Designing an antibody Fv against a Leptospiraceae thioesterase

This site on a thioesterase from a Leptospiraceae bacterium mixes charged and greasy surface. Acidic and basic side chains lie among exposed hydrophobic ones and stretches of loop backbone, so a binder must cover the nonpolar parts without stranding polar groups away from water. All structures and binding outcomes here come from computational prediction, not from measurement.

Target sequence: MIYYPVEVRFQDLDAFGHVNNAIFLTYCEQARVRYYDSLFPLKSALDFPFLLVHAELDYKKPVTILDQVEVGIGVGRIGGASWDFHYEVRNQKDGFIHCSARTVQAYWDHEKQSTAPIRADLRSALEKGIFKGK

Starting Fv: VH: QVQLVQSGAEVKKPGSSVKVSCKASGGTSNDDFSSWVRQAPGQGLEWMGRIGTDSGNTNYAQKFQGRVTITADKSTSTAYMELSSLRSEDTAVYYCARDRITYLSGYLFFFMDVWGQGTAVTVSS VL: DIQMTQSPSSLSASVGDRVTITCRASQSILNYLSWYQQKPGKAPKLLIYAASRLQSGVPSRFSGSGSGTDFTLTITSLQPEDFATYYCQQTLEIPLTFGQGTKVEIK

Predicted complex (target, then binder):
């Protein structure tokens, strides 16, 4: 997996001082953009071809403002027009997993406004990024 | 709260270079990009370029291509903008900004939510 | 490059007035537009992103509307602290161009 630091903000917290469960999807979303930009630098907002179609999260331990966390992202199954990402939101100090997640992305052609087969260069990059754990 | 603190004002001669620093403090900077914008005296805002804070990938406005270099040092949370071959028309205030990314209804949006205080650069003989 | 044209270049208004500033893109930018406020000697401050989304901490008297090529920033019941210069910016594609600015002055 590739790990990206996460900024925990006051606005991320619920009344108990814990990161709201829905905000973990935002951390995964940020990781997807960072992953894509590292491979294919974005020049336009429409260059980002990921359409999220499914998400699953397992919440293991709350995150607070005092935690230093990072999100790991790795590639799972790759289909013709869609693929899986797997995520771990982990504590930077001890590696404890606060949240694990899986998303399914479809390749989106912004010009055609439709799904399409995964672009060949993206498919090659995804195949190199396959996460073998779990 | 994240704050961006820039290096101090500079006076430069034509043909020289300037390097402006922009240090993030008061939190972890997990922004996707660091952008640079300048403003000549009495004029509007002009976007110069940006750097992806993790990737190191840069994008420059064509006007500055070949003269501007934007870099980042993750270990110090500091971005730098260097402008070479300075001319009198490069006299301006130079800003750094945190360029953030969000999704709204599945669409990717960029916005500059935190700005540095600005660095005045004067180019004169 | 996408050109952004603001109108008017300047305006005079009184406290309590409704102020409208327009921004036009040279091609469709969907809703990829931000609005900034800048006071003399200060850095710009983000007001609105995605054409109509109010940034956290910005007073609700500010609102944005439009899509495609034509966009509007509205200030309802202008306050003394709102006398400033306002900039639009397209955020669809690099270079992330700004409009030339609109100065809002006390009447």
């Amino acid at each position: 997996m590739i790990y990206y630091p996460v900024e925990v903000r006051f606005q991320d917290l619920d009344a108990f001082g814990h990161v709201n469960n829905a905000i973990f999807l935002t951390y995964c979303e940020q990781a997807r953009v960072r992953y894509y930009d590292s491979l294919f630098p974005l020049k336009s907002a429409l260059d980002f071809p990921f359409l999220l179609v499914h998400a699953e999260l397992d919440y293991k331990k709350p995150v607070t403002i005092l935690d230093q966390v990072e999100v790991g992202i790795g590639v799972g199954r790759i289909g013709g027009a869609s693929w899986d990402f797997h995520y771990e939101v982990r504590n930077q100090k001890d590696g404890f997993i606060h949240c694990s997640a899986r998303t399914v992305q479809a390749y989106w052609d912004h010009e055609k406004q439709s799904t399409a087969p995964i672009r060949a260069d993206l498919r090659s990059a995804l195949e190199k990024g396959i996460f073998k754990g779990k | 709260q994240v704050q961006l603190v820039q290096s101090g004002a500079e006076v430069k001669k034509p043909g020289s270079s300037v390097k402006v620093s922009c240090k993030a403090s008061g939190g972890t900077s997990n922004d996707d990009f660091s952008s640079w914008v300048r403003q000549a005296p009495g004029q509007g805002l002009e976007w110069m370029g940006r750097i992806g804070t993790d990737s190191g990938n840069t994008n420059y406005a064509q006007k500055f291509q070949g003269r501007v270099t934007i870099t980042a040092d993750k270990s110090t949370s500091t971005a730098y903008m260097e402008l070479s071959s300075l001319r009198s028309e490069d006299t301006a205030v130079y800003y750094c900004a945190r360029d953030r990314i969000t999704y709204l209804s599945g669409y990717l949006f960029f916005f500059m939510d935190v700005w540095g205080q600005g660095t005045a650069v004067t180019v004169s003989s | 490059d996408i050109q952004m044209t603001q109108s008017p270049s300047s305006l005079s208004a009184s406290v309590g007035d409704r102020v409208t500033i327009t921004c036009r893109a040279s091609q469709s930018i969907l809703n990829y537009l931000s609005w900034y406020q800048q006071k003399p000697g200060k850095a710009p401050k983000l007001l609105i992103y995605a054409a109509s989304r109010l940034q956290s901490g910005v007073p609700s008297r500010f609102s944005g509307s439009g899509s495609g090529t034509d966009f509007t920033l509205t200030i309802t019941s202008l306050q003394p602290e709102d006398f400033a210069t306002y900039y639009c910016q397209q955020t669809l594609e690099i270079p992330l161009t700004f409009g030339q600015g609109t100065k809002v002055e006390i009447k």

Binder residues carry H: for the heavy chain or L: for the light chain, and are numbered sequentially along each chain rather than by an antibody convention. Unprefixed residues belong to the target. Each variant is built on and compared with the incumbent, the best design so far.

At the start, CDR-H1 and CDR-H2 meet Tyr4, Pro5, Val6 and the helix bearing Arg34, Asp37 and Ser38. CDR-H3 lies against Val33 and Phe48, and the light chain follows Lys43 through Leu46.

Variant 1. H:N57Y replaces a CDR-H2 asparagine that hydrogen-bonds to the backbone of Asp37 and rests against Pro41. The substitution is predicted to impair binding, and the incumbent stays. The model cannot place this variant reliably, so its contacts are unknown. The ring may be too bulky for a spot where a small amide reaches the target backbone.

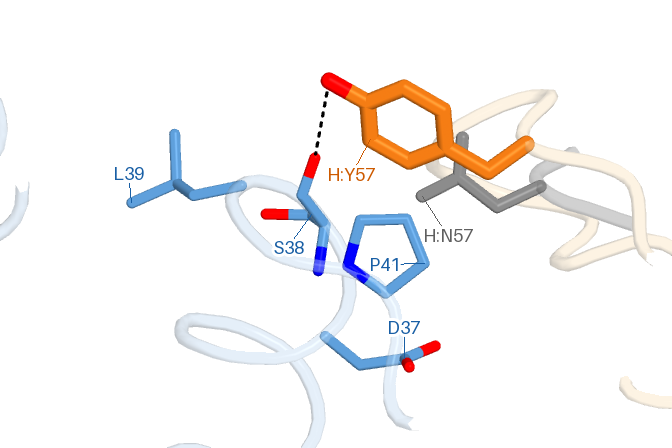
H:N57Y near Asp37, Ser38 and Pro41, with the old side chain in gray, the new one in orange and target residues in blue. Throughout, dashed lines are the polar contacts of just the one model drawn; the text follows the consensus of the predictions, so the two can differ.

Variant 2. H:R98V removes a salt bridge to Glu7 along with a like-charge approach to Arg9. L:L30V shortens a residue touching Leu46, and L:I94F replaces one that lies against Lys43 and bonds to it backbone to backbone. The modelled interface is essentially unchanged, and nothing is kept. Neither valine makes a persistent contact, while L:Phe94 retains the backbone bond and also reaches Leu42. Gains and losses may cancel.

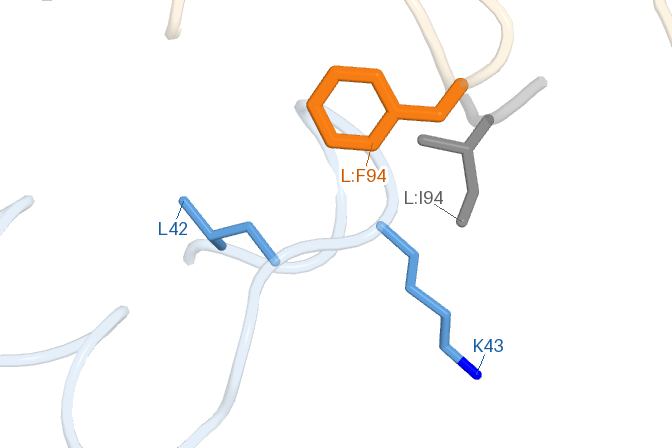
L:I94F beside Leu42 and Lys43.

Variant 3. H:D54E lengthens a CDR-H2 acid that touches Tyr4 and forms a salt bridge with Arg34. The substitution is predicted to be harmless but no improvement, and is not adopted. H:Glu54 keeps only the Tyr4 contact, which suggests that this particular salt bridge is dispensable.

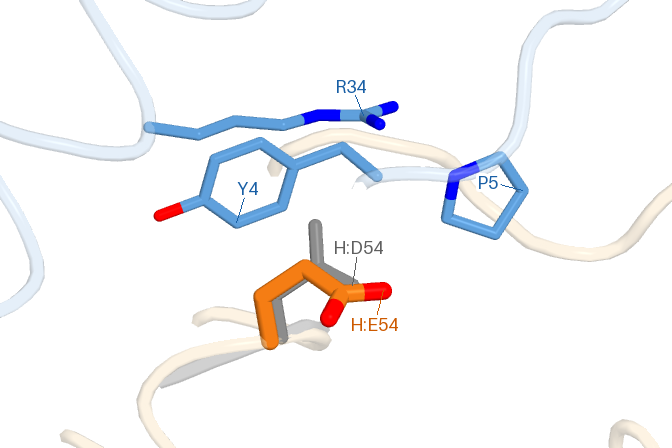
H:D54E with Tyr4, Pro5 and Arg34.

Variant 4. H:D32P replaces the other aspartate paired with Arg34, this one in CDR-H1. The modelled interface improves greatly, and the variant becomes the incumbent. H:Pro32 lies against Arg34, H:Ile101 gains Gln30 and H:Ser55 settles onto Asp37, although contacts with Pro41 and Leu46 are lost elsewhere. Proline restricts the backbone and may hold the loop in a suitable shape. It also removes an acid from an already acidic loop, and an exposed salt bridge often barely repays the cost of shedding water.

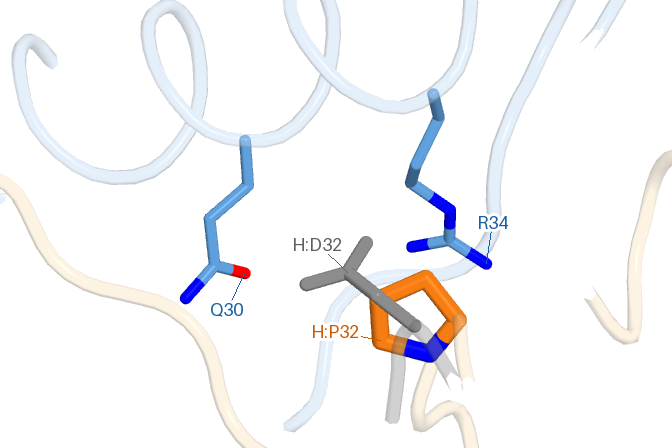
H:D32P next to Gln30 and Arg34.

Variant 5. H:S55N enlarges a serine that hydrogen-bonds to Asp37 and touches Ser38. H:R98H removes the arginine paired with Glu7, and L:E93W puts a large ring where glutamate touches Ser44. Together they are predicted to impair binding severely and are discarded. H:Asn55 keeps the hydrogen bond but loses the packing, H:His98 has no lasting partner, and L:Trp93 still touches only Ser44. H:Pro32 also leaves Arg34. The damage appears distributed and cannot be assigned to one substitution.

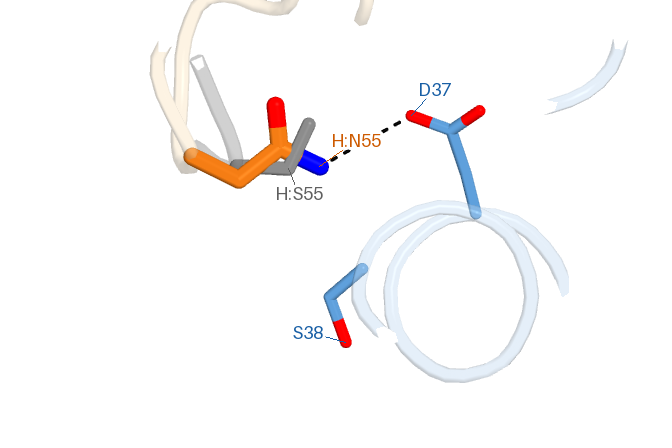
H:S55N facing Asp37 and Ser38.

Variant 6. H:S55V removes the hydroxyl that bonds to Asp37, and H:R100T removes a positive charge lying against Arg9. L:L92R replaces a leucine that touches Leu46 and whose backbone bonds to Ser44 and Ala45. This combination is far inferior by the score and is dropped. No trustworthy pose emerges. A charge beside hydrophobic Leu46 and an unsatisfied Asp37 are both plausible causes, but neither is tested alone here.

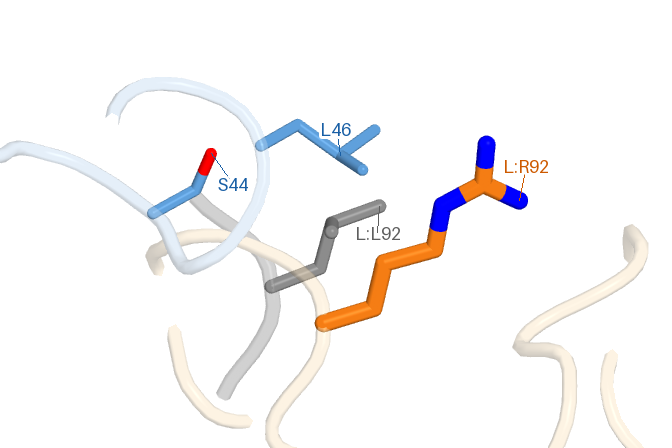
L:L92R near Ser44 and Leu46.

Variant 7. H:R100Y changes only the CDR-H3 arginine that sits against the like-charged Arg9. Predicted binding holds level, so the incumbent remains. H:Tyr100 touches and hydrogen-bonds to both Arg9 and Gln30. The contacts look more attractive and do not explain why no benefit follows.

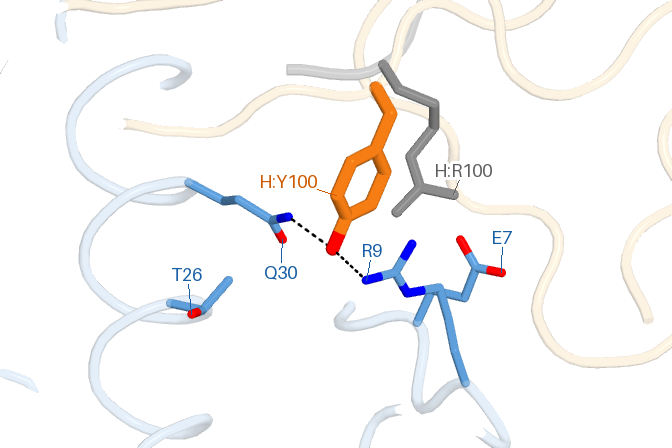
H:R100Y among Glu7, Arg9, Thr26 and Gln30.

Variant 8. H:T28R and H:N59T alter peripheral residues, the first grazing Glu7 and the second Leu42 and Lys43. H:Y107H shrinks a ring that lies on Leu46 and His110. The modelled interface deteriorates, and the set is rejected. H:Arg28 reaches Gln68 and H:Thr59 stays marginal, while H:His107 loses its hold on the target and H:Ser55 lets go of Asp37. Uncovering Leu46 may contribute, although the three effects cannot be separated.

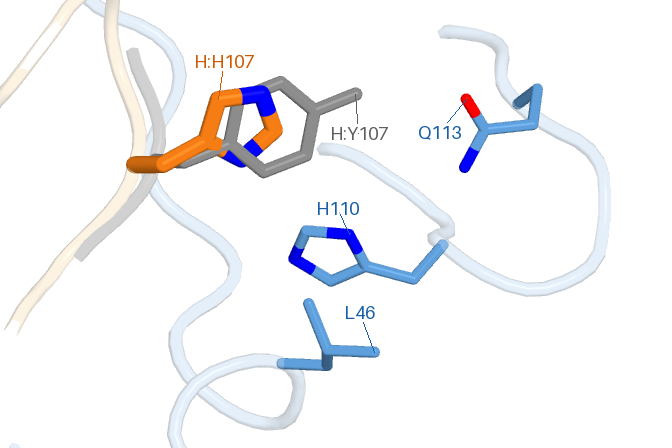
H:Y107H with Leu46, His110 and Gln113.

Variant 9. H:I101L exchanges the CDR-H3 isoleucine on Gln30 and Val33 for its isomer. The substitution is predicted to be harmful and is not retained. Leucine touches the same two residues, but H:Pro32 loses Arg34, and H:Asn30 shifts from Pro5 and the Val6 backbone toward Gln30. Moving the side-chain branch seems to change how neighboring CDR-H1 sits, so shape may matter as well as hydrophobicity.

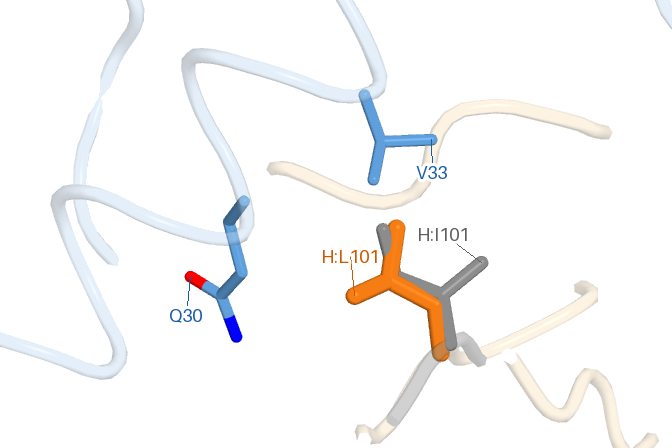
H:I101L against Gln30 and Val33.

Variant 10. H:N30F replaces an asparagine that touches Pro5, bonds to the Val6 backbone and uses its own backbone to bond to Arg34. H:I101V trims the residue on Gln30 and Val33, and L:I94Q makes the one on Lys43 polar. The variant is inferior by the score, leaving the incumbent in place. H:Phe30 finds no stable partner. H:Val101 keeps Val33 but trades its packing on Gln30 for a backbone hydrogen bond, and L:Gln94 preserves the Lys43 contacts. Losing the H:Asn30 interactions is a plausible cause, and a new salt bridge from H:Asp31 to Arg34 does not rescue the variant.

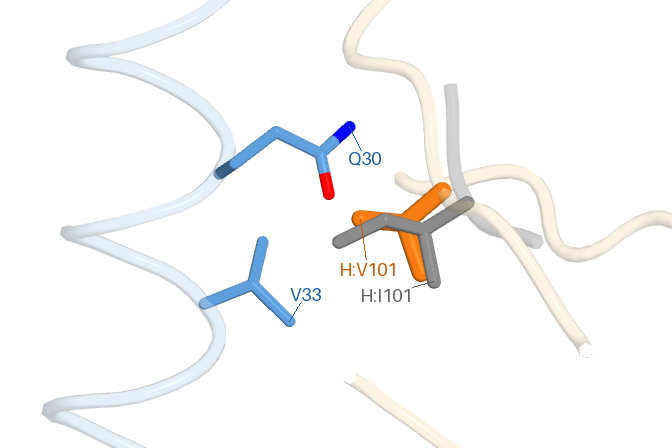
H:I101V beside Gln30 and Val33.

Variant 11. H:T28N changes the threonine that brushes Glu7. H:Y103F removes the hydroxyl from a CDR-H3 ring lying on Glu29 and Phe48, in a residue whose backbone bonds to Glu29. L:I94Q again replaces the isoleucine on Lys43. The trio is predicted to improve binding, and all three pass into the new incumbent. H:Asn28 rests on Glu7, L:Gln94 keeps the Lys43 contacts, and H:Phe103 covers Val33 as well as Glu29 and Phe48, though its backbone bond is gone. A plain ring may suit this largely hydrophobic patch, but this variant alone cannot apportion the credit.

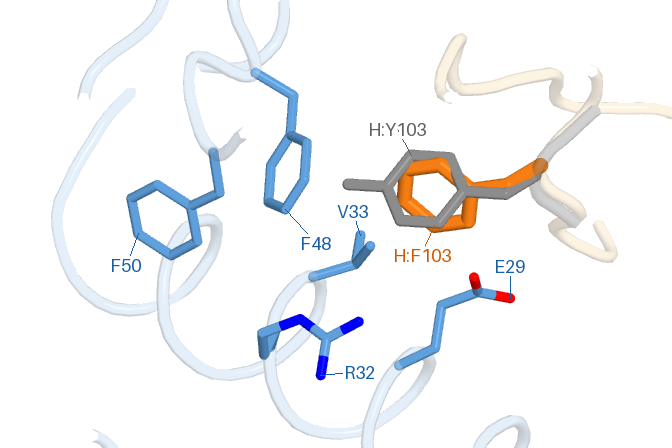
H:Y103F among Glu29, Val33, Phe48 and Phe50.

Variant 12. H:D54T puts a neutral, branched residue in place of the aspartate that touches Tyr4 and pairs with Arg34. The modelled interface deteriorates, so aspartate stays. H:Thr54 retains only Tyr4. Glutamate also lost the salt bridge without penalty, so that loss is an incomplete explanation. Negative charge near Arg34 may help even without direct pairing, or may matter more now that H:Asp32 is gone.

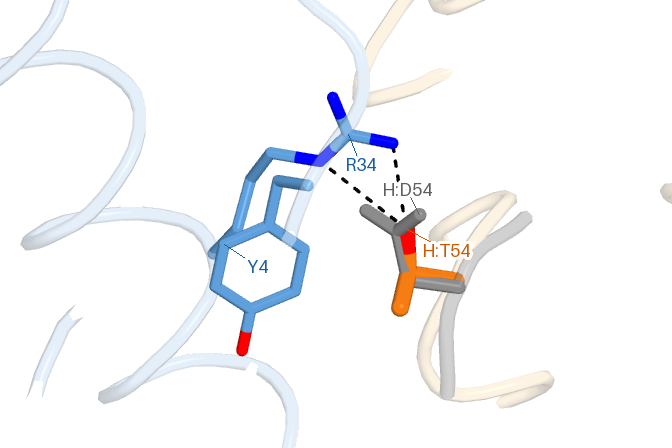
H:D54T with Tyr4 and Arg34.

Variant 13. H:F103Y returns the hydroxyl to the ring on Glu29, Val33 and Phe48. The effect is predicted to be very harmful, and phenylalanine is retained. Tyrosine touches the same three residues, so the contacts do not account for the difference. The hydroxyl may be shielded from water without a good partner. This isolated reversal supports H:Y103F as a major contributor to variant 11.

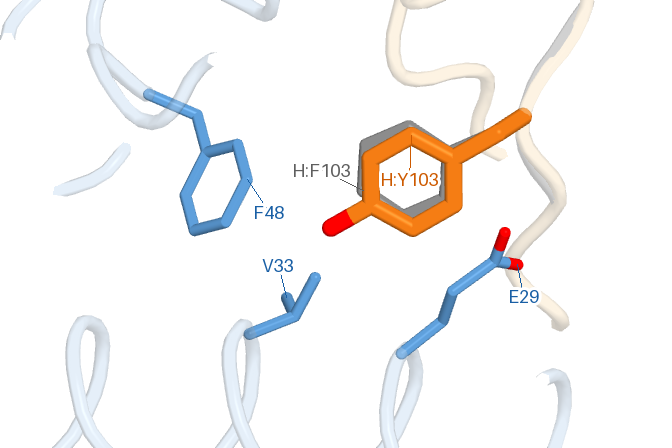
H:F103Y against Glu29, Val33 and Phe48.

Variant 14. H:S55I puts a branched hydrocarbon where serine bonds to Asp37 and touches Ser38. The change is predicted to impair binding and is set aside. H:Ile55 keeps Ser38 but cannot hydrogen-bond through its side chain, and H:Asn57 takes over the bond to Asp37. Every variant with a larger residue here has fared worse, consistent with a preference for something small and polar, although only this one tests the position alone.

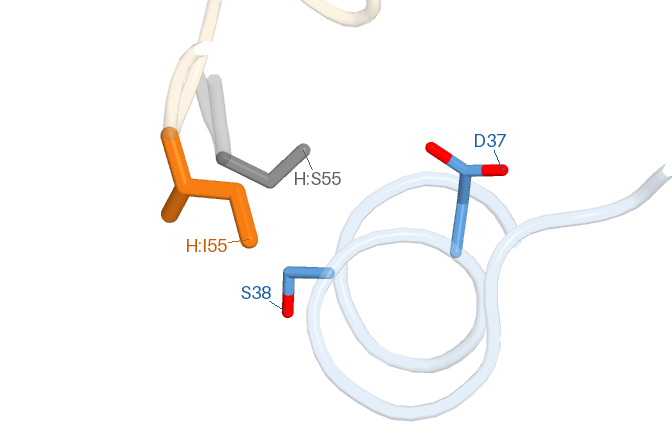
H:S55I near Asp37 and Ser38.

Variant 15. H:G52N adds a side chain to a CDR-H2 glycine that makes only glancing contact with Asp37. The variant is superior by the score and takes over as incumbent. H:Asn52 hydrogen-bonds to both Asp37 and Ser38, while H:Ser55 gives up its bond to Asp37. H:Asn57 moves from the Asp37 backbone to that of Ser38 and regains Pro41. The amide probably fills vacant space and satisfies two polar groups at once.

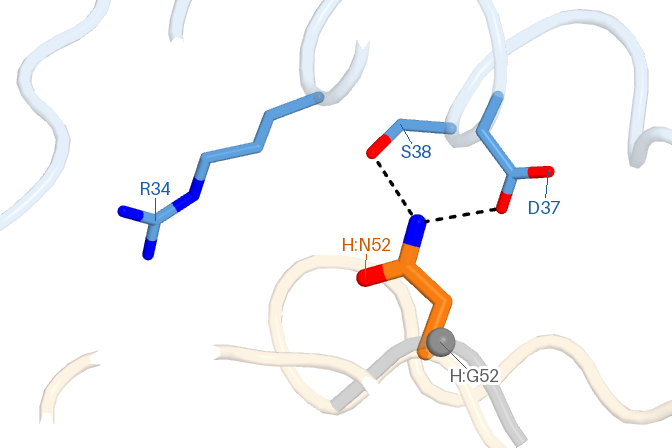
H:G52N with Arg34, Asp37 and Ser38.

Variant 16. H:N28D places an acid at the edge of Glu7. H:N57L removes the amide that bonds to the Ser38 backbone and touches Pro41, and H:L108S replaces a leucine on Val33 and Phe48. The modelled interface deteriorates sharply, and the incumbent stands. H:Asp28 remains peripheral, H:Leu57 packs without hydrogen-bonding, and H:Ser108 leaves the hydrophobic patch to bond to the Ala45 backbone. H:Asn52 also loses Ser38. Weakening both the polar network and the hydrophobic cover probably explains the result, in unknown proportions.

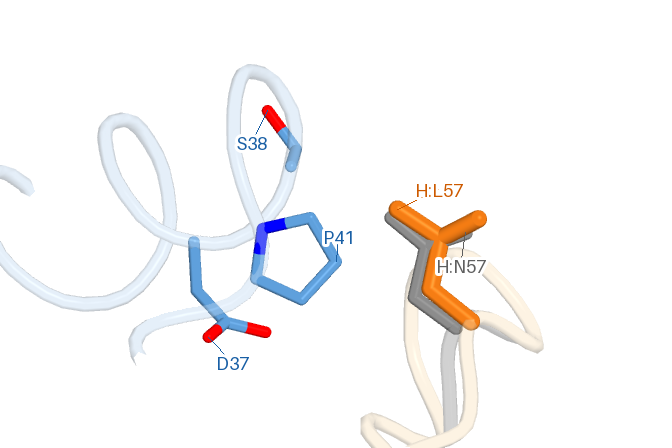
H:N57L beside Asp37, Ser38 and Pro41.

The best design overall is variant 15, which carries H:T28N, H:D32P, H:G52N, H:Y103F and L:I94Q. Its interface is modelled with confidence, and it is predicted to bind far better than the starting design.

Final Fv: VH: QVQLVQSGAEVKKPGSSVKVSCKASGGNSNDPFSSWVRQAPGQGLEWMGRINTDSGNTNYAQKFQGRVTITADKSTSTAYMELSSLRSEDTAVYYCARDRITFLSGYLFFFMDVWGQGTAVTVSS VL: DIQMTQSPSSLSASVGDRVTITCRASQSILNYLSWYQQKPGKAPKLLIYAASRLQSGVPSRFSGSGSGTDFTLTITSLQPEDFATYYCQQTLEQPLTFGQGTKVEIK

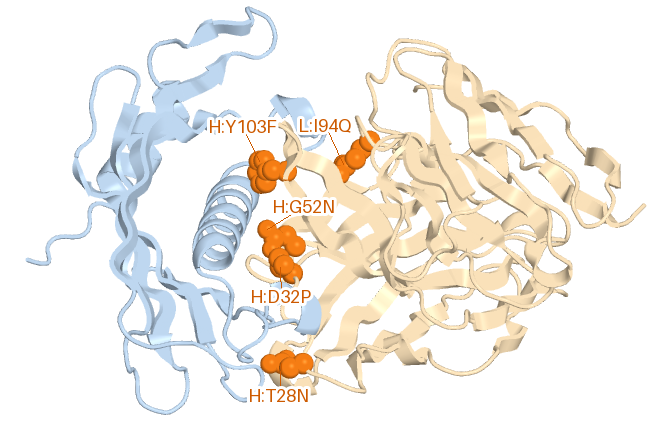
The final complex, with the target in pale blue, the binder in pale orange and side chains that differ from the start as orange spheres.

The predictions favor well-fitted hydrocarbon over Val33 and Phe48, supplied by H:Phe103, H:Ile101 and H:Leu108, with the first two supported by single substitutions. Asp37 and Ser38 are best met by compact polar residues: H:Asn52, H:Ser55 and H:Asn57. Around Arg34, the models prefer proline at H:32 and an acid at H:54, with H:Asn30 alongside. The light chain bonds to the backbone from Leu42 to Ala45, and L:Tyr32, L:Leu92 and H:Tyr107 cover Leu46, although these contacts are not tested individually. Positions H:100 and L:94 appear more tolerant.

The predictions argue against a hydroxyl on the H:103 ring, leucine at H:101, threonine at H:54, and bulky or hydrophobic side chains at H:55 and H:57. On this target, they reward fit and well-placed polar groups more consistently than added salt bridges or contacts.